Nanobody substitutions against hexulose-6-phosphate isomerase

Target, hexulose-6-phosphate isomerase from an unclassified Symploca: MSIWQMLEDEDHRTLQAIFEDPARSDIPWSKVKDLLESLGGLVKVHKDDTCVALGGEIAIFSRPRSRKRVRHHNLVNLRLLLRRSNCKDVD

Starting nanobody, numbered sequentially along the chain: QVQLVESGGGLVQAGDSLRLSCAASGLTFSRYIMGWFRQAPGREREFVASIGWRGRPNYGTDSVKGRFAISRDNAKNTMYLQMNSLKPEDTAVYYCAALLVIGADGGEAYWGQGTQVTVSS

Modelled complex:
């Protein structure tokens, strides 16, 4: 029995991919958006920016419209967002 | 201290409906995926349904999806399971669960004590 069944299989795979070592360069932005929404995030896409609010944290990701995969610097910031949103919501 | 308290279980007849509640305290409700598991005597605990903060449900099997509806009231820190068209096969202890996702290999999980649902034919 796994509590991780509470996360849809595709979102679980995306989460695993985000935290792989060494960092992957093939993670689709569409999958990251799906995961963030499943975790309760607000995701707004405006031109070349993706704005995410999660657990009281706000992150802005610069993503040219032709780029369908998450670049390394955005992956690092995505990991930080996931970790920080837990700490800020304790109050 | 995190607490999850289930209520709403009971003895009903096949075809009846029940609504289970799970009241959560001691946690930041917005960061948790909330869910229901169930365990029948002599069987392994099985996933029933889950729901993230924004209200998108995830169901364990197609038979549950058509008859059960999970919801959450974020203002009340409470999650619900509406169970319709109950069958004897739904007889089980139903457990509330909360999952905080921190990383791929890390998270916090909490369980309630369970509420008994018994469906007679």
């Amino acid at each position: 029995m796994s509590i991780w069944q509470m996360l849809e299989d595709e979102d679980h795979r995306t989460l695993q991919a985000i935290f792989e070592d060494p960092a992957r360069s093939d993670i689709p932005w569409s999958k990251v958006k799906d995961l963030l929404e499943s975790l309760g995030g607000l995701v707004k896409v405006h031109k070349d920016d993706t704005c995410v609010a999660l657990g009281g944290e706000i992150a802005i990701f610069s993503r040219p419209r032709s780029r369908k995969r998450v670049r390394h610097h955005n992956l690092v910031n995505l990991r930080l967002l996931l970790r920080r949103s837990n700490c800020k919501d304790v109050d | 201290q995190v607490q999850l308290v289930e209520s709403g279980g009971g003895l009903v007849q096949a075809g009846d409906s029940l609504r289970l509640s799970c009241a959560a305290s001691g946690l930041t409700f917005s960061r948790y995926i909330m869910g229901w598991f169930r365990q029948a005597p002599g069987r392994e605990r099985e996933f029933v349904a889950s729901i993230g903060w924004r209200g998108r449900p995830n169901y364990g099997t197609d038979s549950v999806k058509g008859r059960f509806a999970i919801s959450r009231d974020n203002a009340k820190n409470t999650m619900y399971l509406q169970m319709n068209s109950l069958k004897p096969e739904d007889t089980a202890v139903y457990y509330c669960a909360a999952l905080l996702v921190i990383g791929a290999d890390g998270g916090e999980a909490y369980w309630g004590q369970g509420t008994q649902v018994t469906v007679s034919s």

All structures and binding outcomes here are computed predictions, not measurements.

1. S50T adds a methyl group to the binder's CDR2 Ser50, which lies against target Met6 and hydrogen-bonds to its backbone. According to the structural model, S50T sharply decreases binding. The variant has no reliable pose, perhaps because a branched side chain cannot fit so close to the target backbone.

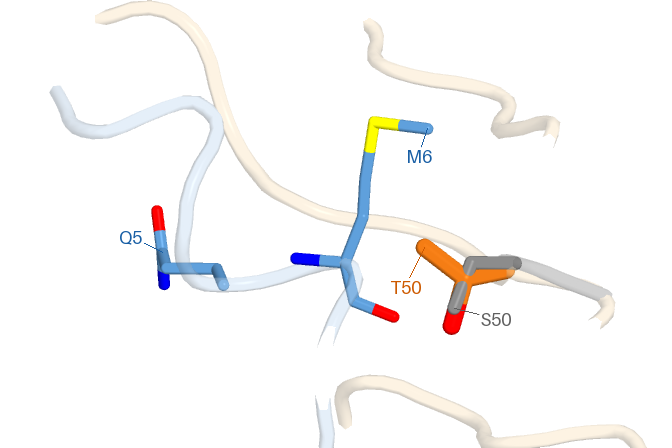
S50T overlaid on the earlier pose near target Gln5 and Met6, with the old side chain gray, the new one orange and target residues blue. Each close-up shows one of several predicted models, with close polar atoms joined by dashes; the discussion ignores those that don't recur across predictions.

2. L99G+G103A+G106P alters the binder's CDR3. Leu99 rests on target Ile3, Trp4 and Met6; Gly103 grazes target Trp4, Leu15 and Phe19, and Gly106 only Trp4. Predicted binding worsens greatly. No dependable complex emerges. Losing leucine's hydrophobic surface or restricting the loop could be responsible, but the effects cannot be separated.

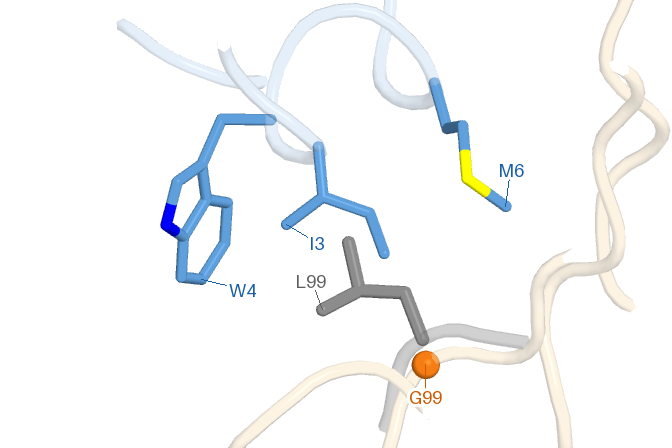
L99G overlaid on the earlier pose, with target Ile3, Trp4 and Met6.

3. I102P replaces the binder's CDR3 Ile102, which lightly contacts target Phe19, Leu82 and Arg83. In the model, the I102P form performs worse than the running best. Its backbone gains a hydrogen bond to target Asn86, but binder Arg31 loses its hydrogen bonds to target Leu82 and Ser85, and binder Ala104 leaves target Gln16. Proline may reshape the loop enough to disturb its neighbors.

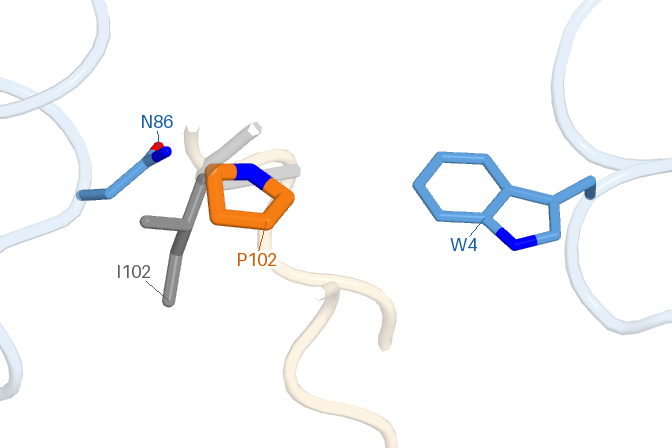
I102P with target Trp4 and Asn86.

4. L100N puts an amide in place of the binder's CDR3 Leu100, which leans on target Asn86. Compared with the running best, L100N is predicted to reduce affinity. The binder's placement becomes uncertain. Although its partner is polar, this position may need leucine's nonpolar bulk to support the loop.

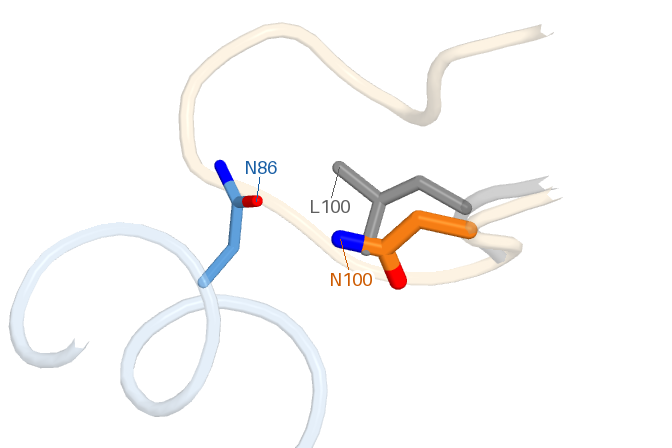
L100N overlaid on the earlier pose beside target Asn86.

5. T28H+I33W+G52Q enlarges residues in the binder's CDR1 and CDR2. Thr28 has no consistent contact, Ile33 sits against target Met6 and Leu39, and Gly52 skims target Ser38. According to the structural model, the combination greatly decreases binding. No convincing pose is found. Crowding at 33 or 52 is plausible, though neither substitution is isolated.

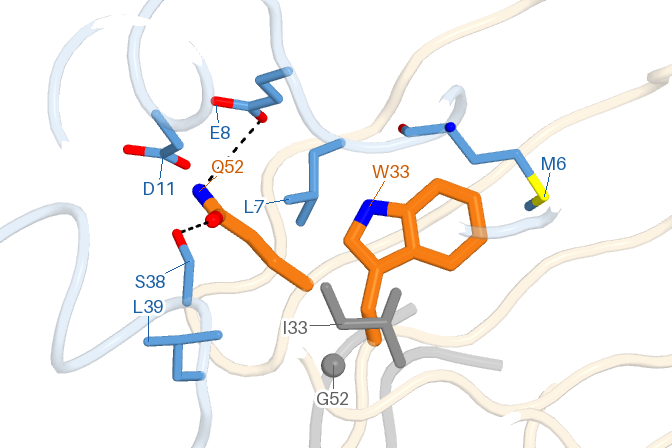
I33W+G52Q with target Met6, Asp11, Ser38 and Leu39.

6. G106I gives a branched hydrophobic side chain to the binder's CDR3 Gly106, which just reaches target Trp4. Predicted binding improves, and this becomes the running best. Ile106 contacts target Ile3 and Trp4, binder Ile102 meets target Arg83, and binder Gly103 forms a backbone hydrogen bond with target Leu82. Covering more hydrophobic surface probably helps offset binder Arg31's lost contacts with target Leu82 and Ser85.

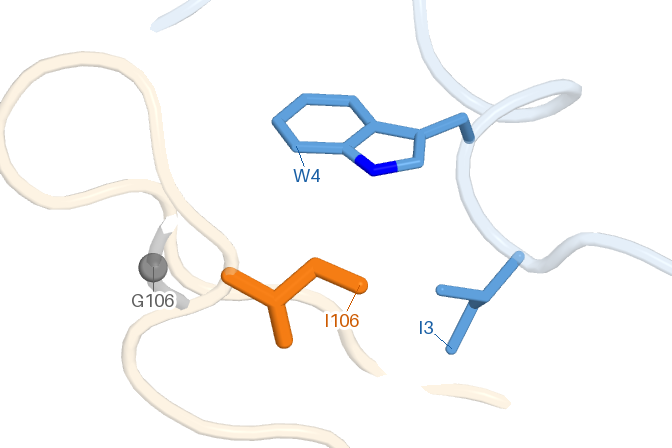
G106I near target Ile3 and Trp4, with the old binder overlaid on the new pose.

7. G107A adds a methyl group to the binder's CDR3 Gly107, which has no steady partner. In the model, the G107A form performs better than the running best and is carried forward. Ala107 now touches target Trp4, while binder Ile106 loses its Ile3 and Trp4 contacts and binder Gly103 its hydrogen bond. Binder Arg31 bonds to target Ser85 again, and binder Phe37 and Leu100 meet target Ile3 and Asn86, respectively. Alanine may settle the loop into a better-fitting arrangement.

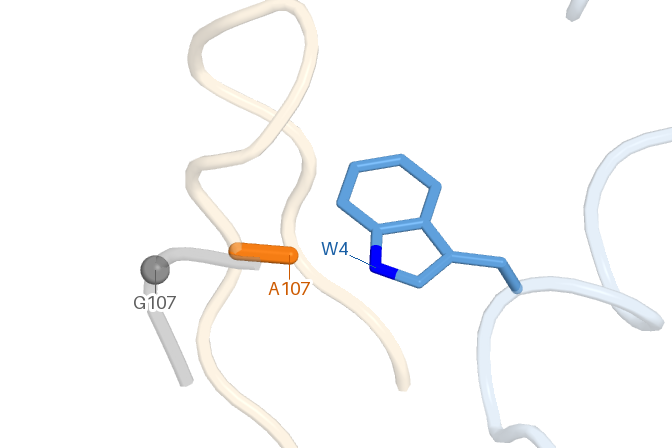
G107A beside target Trp4.

8. I102L+A104P+E108Y changes the binder's CDR3, where Ile102 contacts target Asn86, Ala104 contacts target Phe19, and Glu108 forms a salt bridge with target Lys88. Compared with the running best, the combination is predicted to enhance affinity, and all three substitutions are kept. Leu102 retains its partner, Pro104 spans target Leu15, Gln16 and Phe19, and Tyr108 trades the salt bridge for contact with target Val90. Binder Thr28 and Tyr32 engage target Asp89, while binder Val101 leaves target Leu15. Broader nonpolar contact may explain the gain, which belongs to the set as a whole.

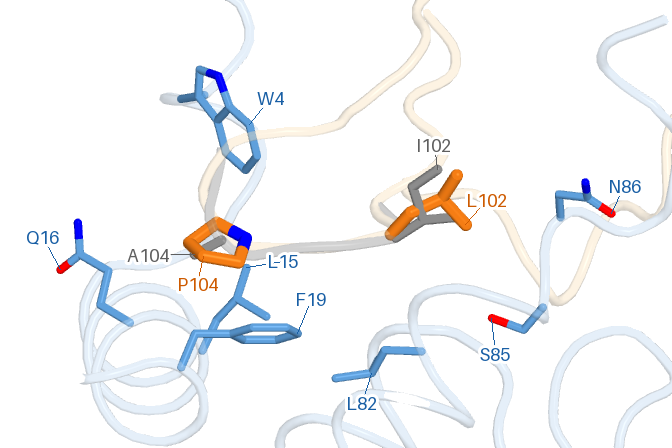
I102L+A104P with target Leu15, Gln16, Phe19 and Asn86.

9. S30P constrains the binder's CDR1 at Ser30, which brushes target Leu39 and Gly40. According to the structural model, S30P leaves binding essentially unaffected, and it is not kept. Proline makes the same glancing contacts, suggesting that this side chain contributes little.

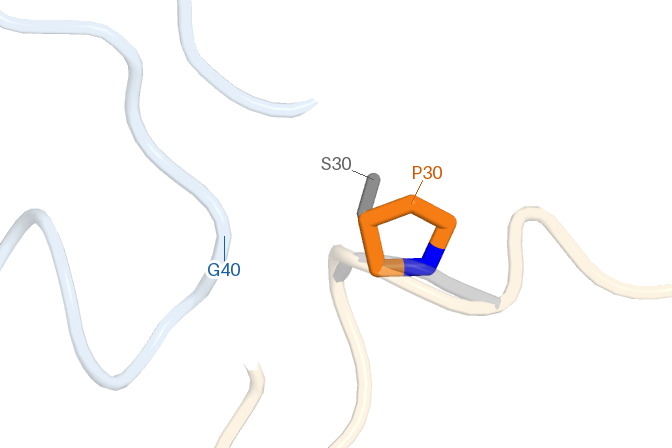
S30P beside target Gly40.

10. P104D introduces a charge at the binder's CDR3 Pro104, which lies on the target helix bearing Leu15, Gln16 and Phe19. Predicted binding worsens sharply. Of those partners, aspartate keeps only Phe19. A carboxylate probably suits this largely hydrophobic patch less well than alanine or proline, and the loop also loses proline's rigidity.

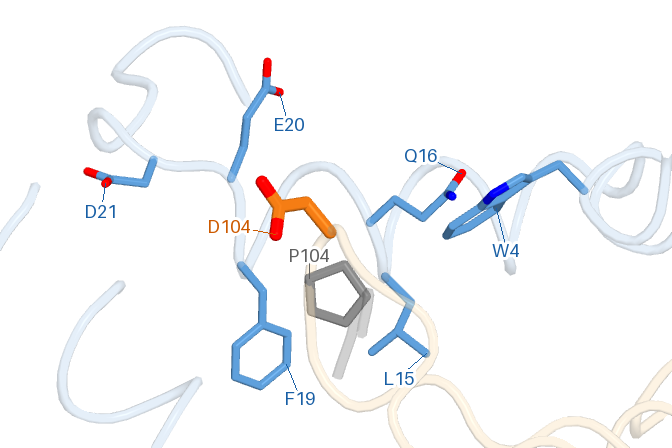
P104D with target Leu15, Gln16, Phe19, Glu20 and Asp21.

11. Y32R+W53T+A109W spans all three binder CDRs. Tyr32 hydrogen-bonds to target Asp89; Trp53 covers target Gly40 and Leu42 and shares a backbone hydrogen bond with target Ser38; Ala109 touches target Ile3. In the model, this form performs far worse than the running best. It cannot be placed reliably. Lost aromatic contacts or excess bulk at 109 could each contribute.

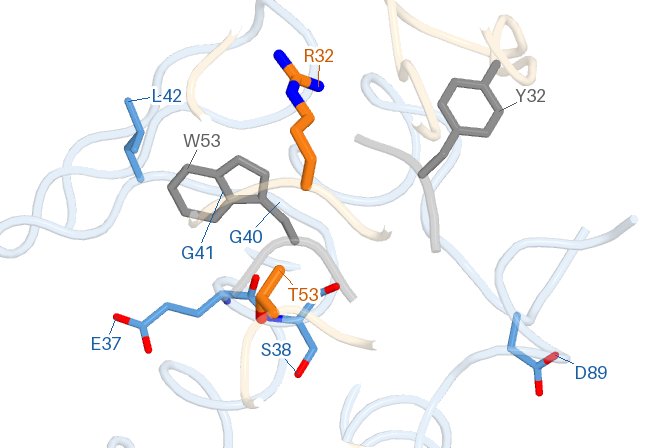
Y32R+W53T with target Ser38, Gly40, Leu42 and Asp89.

12. G52D adds a carboxylate at the binder's CDR2 Gly52, which grazes target Ser38. Compared with the running best, G52D is predicted to reduce affinity greatly. Asp52 touches and hydrogen-bonds to that serine but sits close to target Asp11. Binder Arg56 gains contact with target Glu8, while binder Ile33 loses target Leu39. Repulsion between the aspartates likely outweighs the new hydrogen bond.

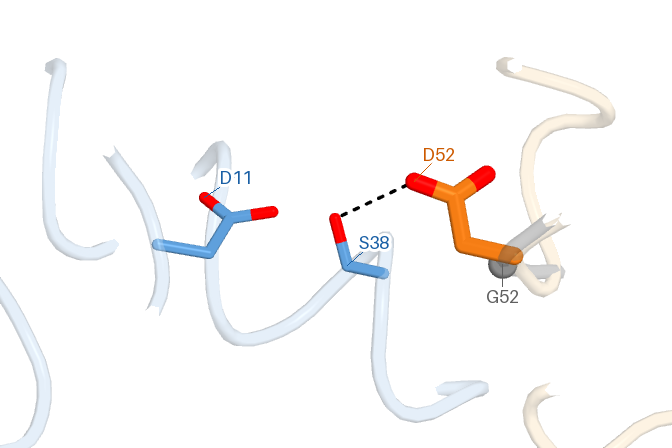
G52D with target Asp11 and Ser38.

13. A97W+V101W+G103F brings large aromatics into the binder's CDR3. Ala97 contacts target Met6, Val101 contacts target Trp4 and Leu39, and Gly103 skims target Trp4, Leu15 and Phe19. According to the structural model, the combination severely decreases binding. No credible pose remains, suggesting too little room for all these rings together.

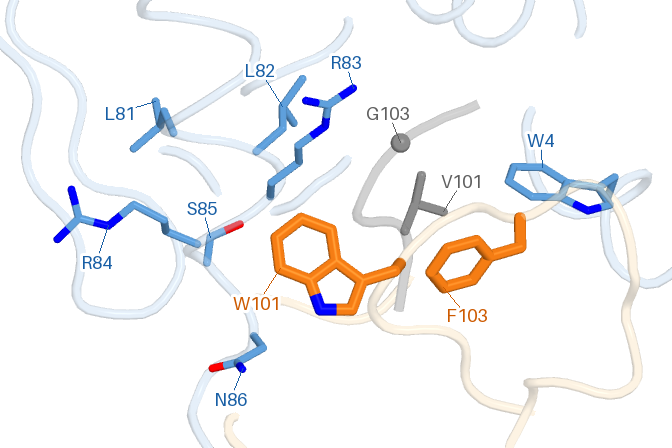
V101W+G103F overlaid on the earlier pose, with target Trp4 and Leu81 through Asn86.

14. N58V removes the amide of the binder's CDR2 Asn58, which hydrogen-bonds to the backbone of target Gln5 and rests against target Glu8. Predicted binding worsens greatly. The model finds no trustworthy complex. Valine's side chain cannot form that hydrogen bond, which probably helps anchor the target's N-terminal segment.

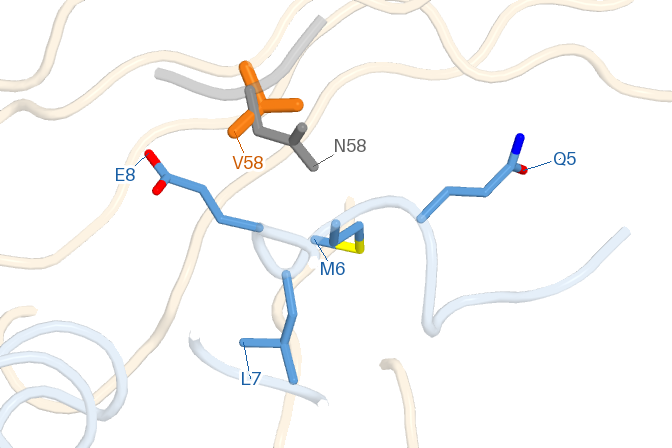
N58V with target Gln5 through Glu8.

15. Y108K replaces the binder's CDR3 Tyr108, which lies against target Val90. In the model, the Y108K form performs worse than the running best. Lysine finds no lasting partner. Binder Pro104 gains a backbone hydrogen bond to target His12, but binder Tyr32 and Ile33 lose packing against target Asp89 and Leu39, and binder Trp53 loses its bond to target Ser38. A ring probably covers valine better than a flexible, charged chain does.

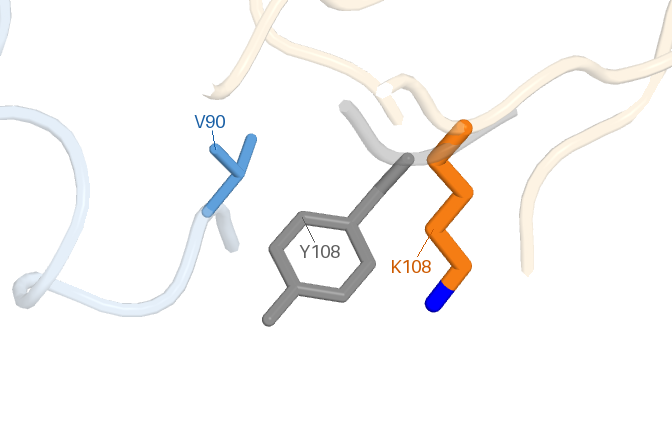
Y108K beside target Val90.

16. S50E+L102F+Y108H changes binder Ser50 in CDR2, hydrogen-bonded to target Met6, and binder Leu102 and Tyr108 in CDR3, which contact target Asn86 and Val90. Compared with the running best, the combination is predicted to reduce affinity sharply. No reliable pose results. Glutamate may overfill position 50, as threonine seems to, but the other substitutions could also contribute.

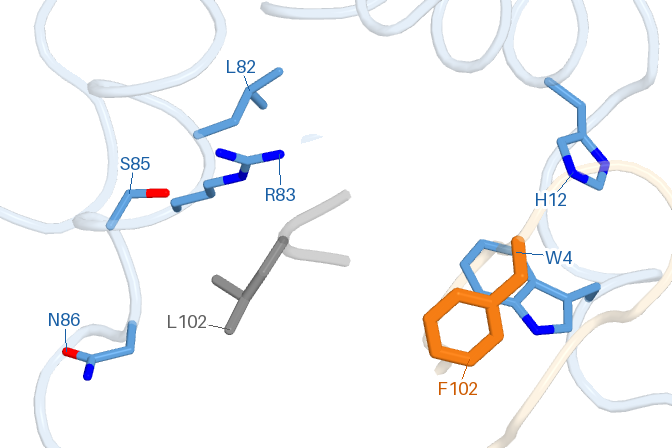
L102F overlaid on the earlier pose, with target Trp4, Leu82, Arg83 and Asn86.

The best design comes from trial 8, carries I102L+A104P+G106I+G107A+E108Y, and is predicted to bind far better than the start, with a confidently modelled interface: QVQLVESGGGLVQAGDSLRLSCAASGLTFSRYIMGWFRQAPGREREFVASIGWRGRPNYGTDSVKGRFAISRDNAKNTMYLQMNSLKPEDTAVYYCAALLVLGPDIAYAYWGQGTQVTVSS

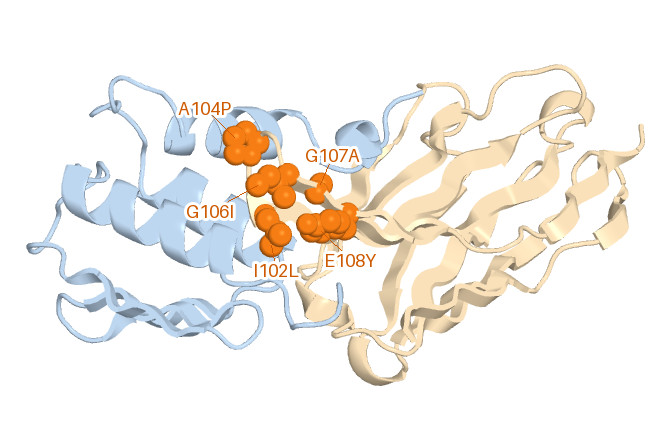
The final complex, with the target pale blue, the binder pale orange and the substituted side chains as orange spheres.

The predictions favor a largely hydrophobic cradle for target Met1, Ile3, Trp4 and Met6. The binder supplies it through framework Phe37, Phe47 and Trp111, aliphatic Ile33, Leu99 and Val101, and alanines at 97, 107 and 109. Beside it, compact polar Ser50 and Asn58 hydrogen-bond to the target backbone. Farther out, binder Arg31 and Tyr32 bond to target Ser85 and Asp89, binder Trp53 covers target Gly40 and Leu42, and binder Arg54 and Arg56 pair with target Glu37 and Asp11.

In the binder's CDR3, the models prefer leucine over asparagine at 100, proline over aspartate at 104, and tyrosine over lysine at 108. Ile106 and Ala107 each improve on glycine, although Ile106 ends without a steady target contact. The predictions disfavor threonine at 50, valine at 58, proline at 102 and negative charge near target Asp11, as well as combinations that add several bulky side chains around the cradle.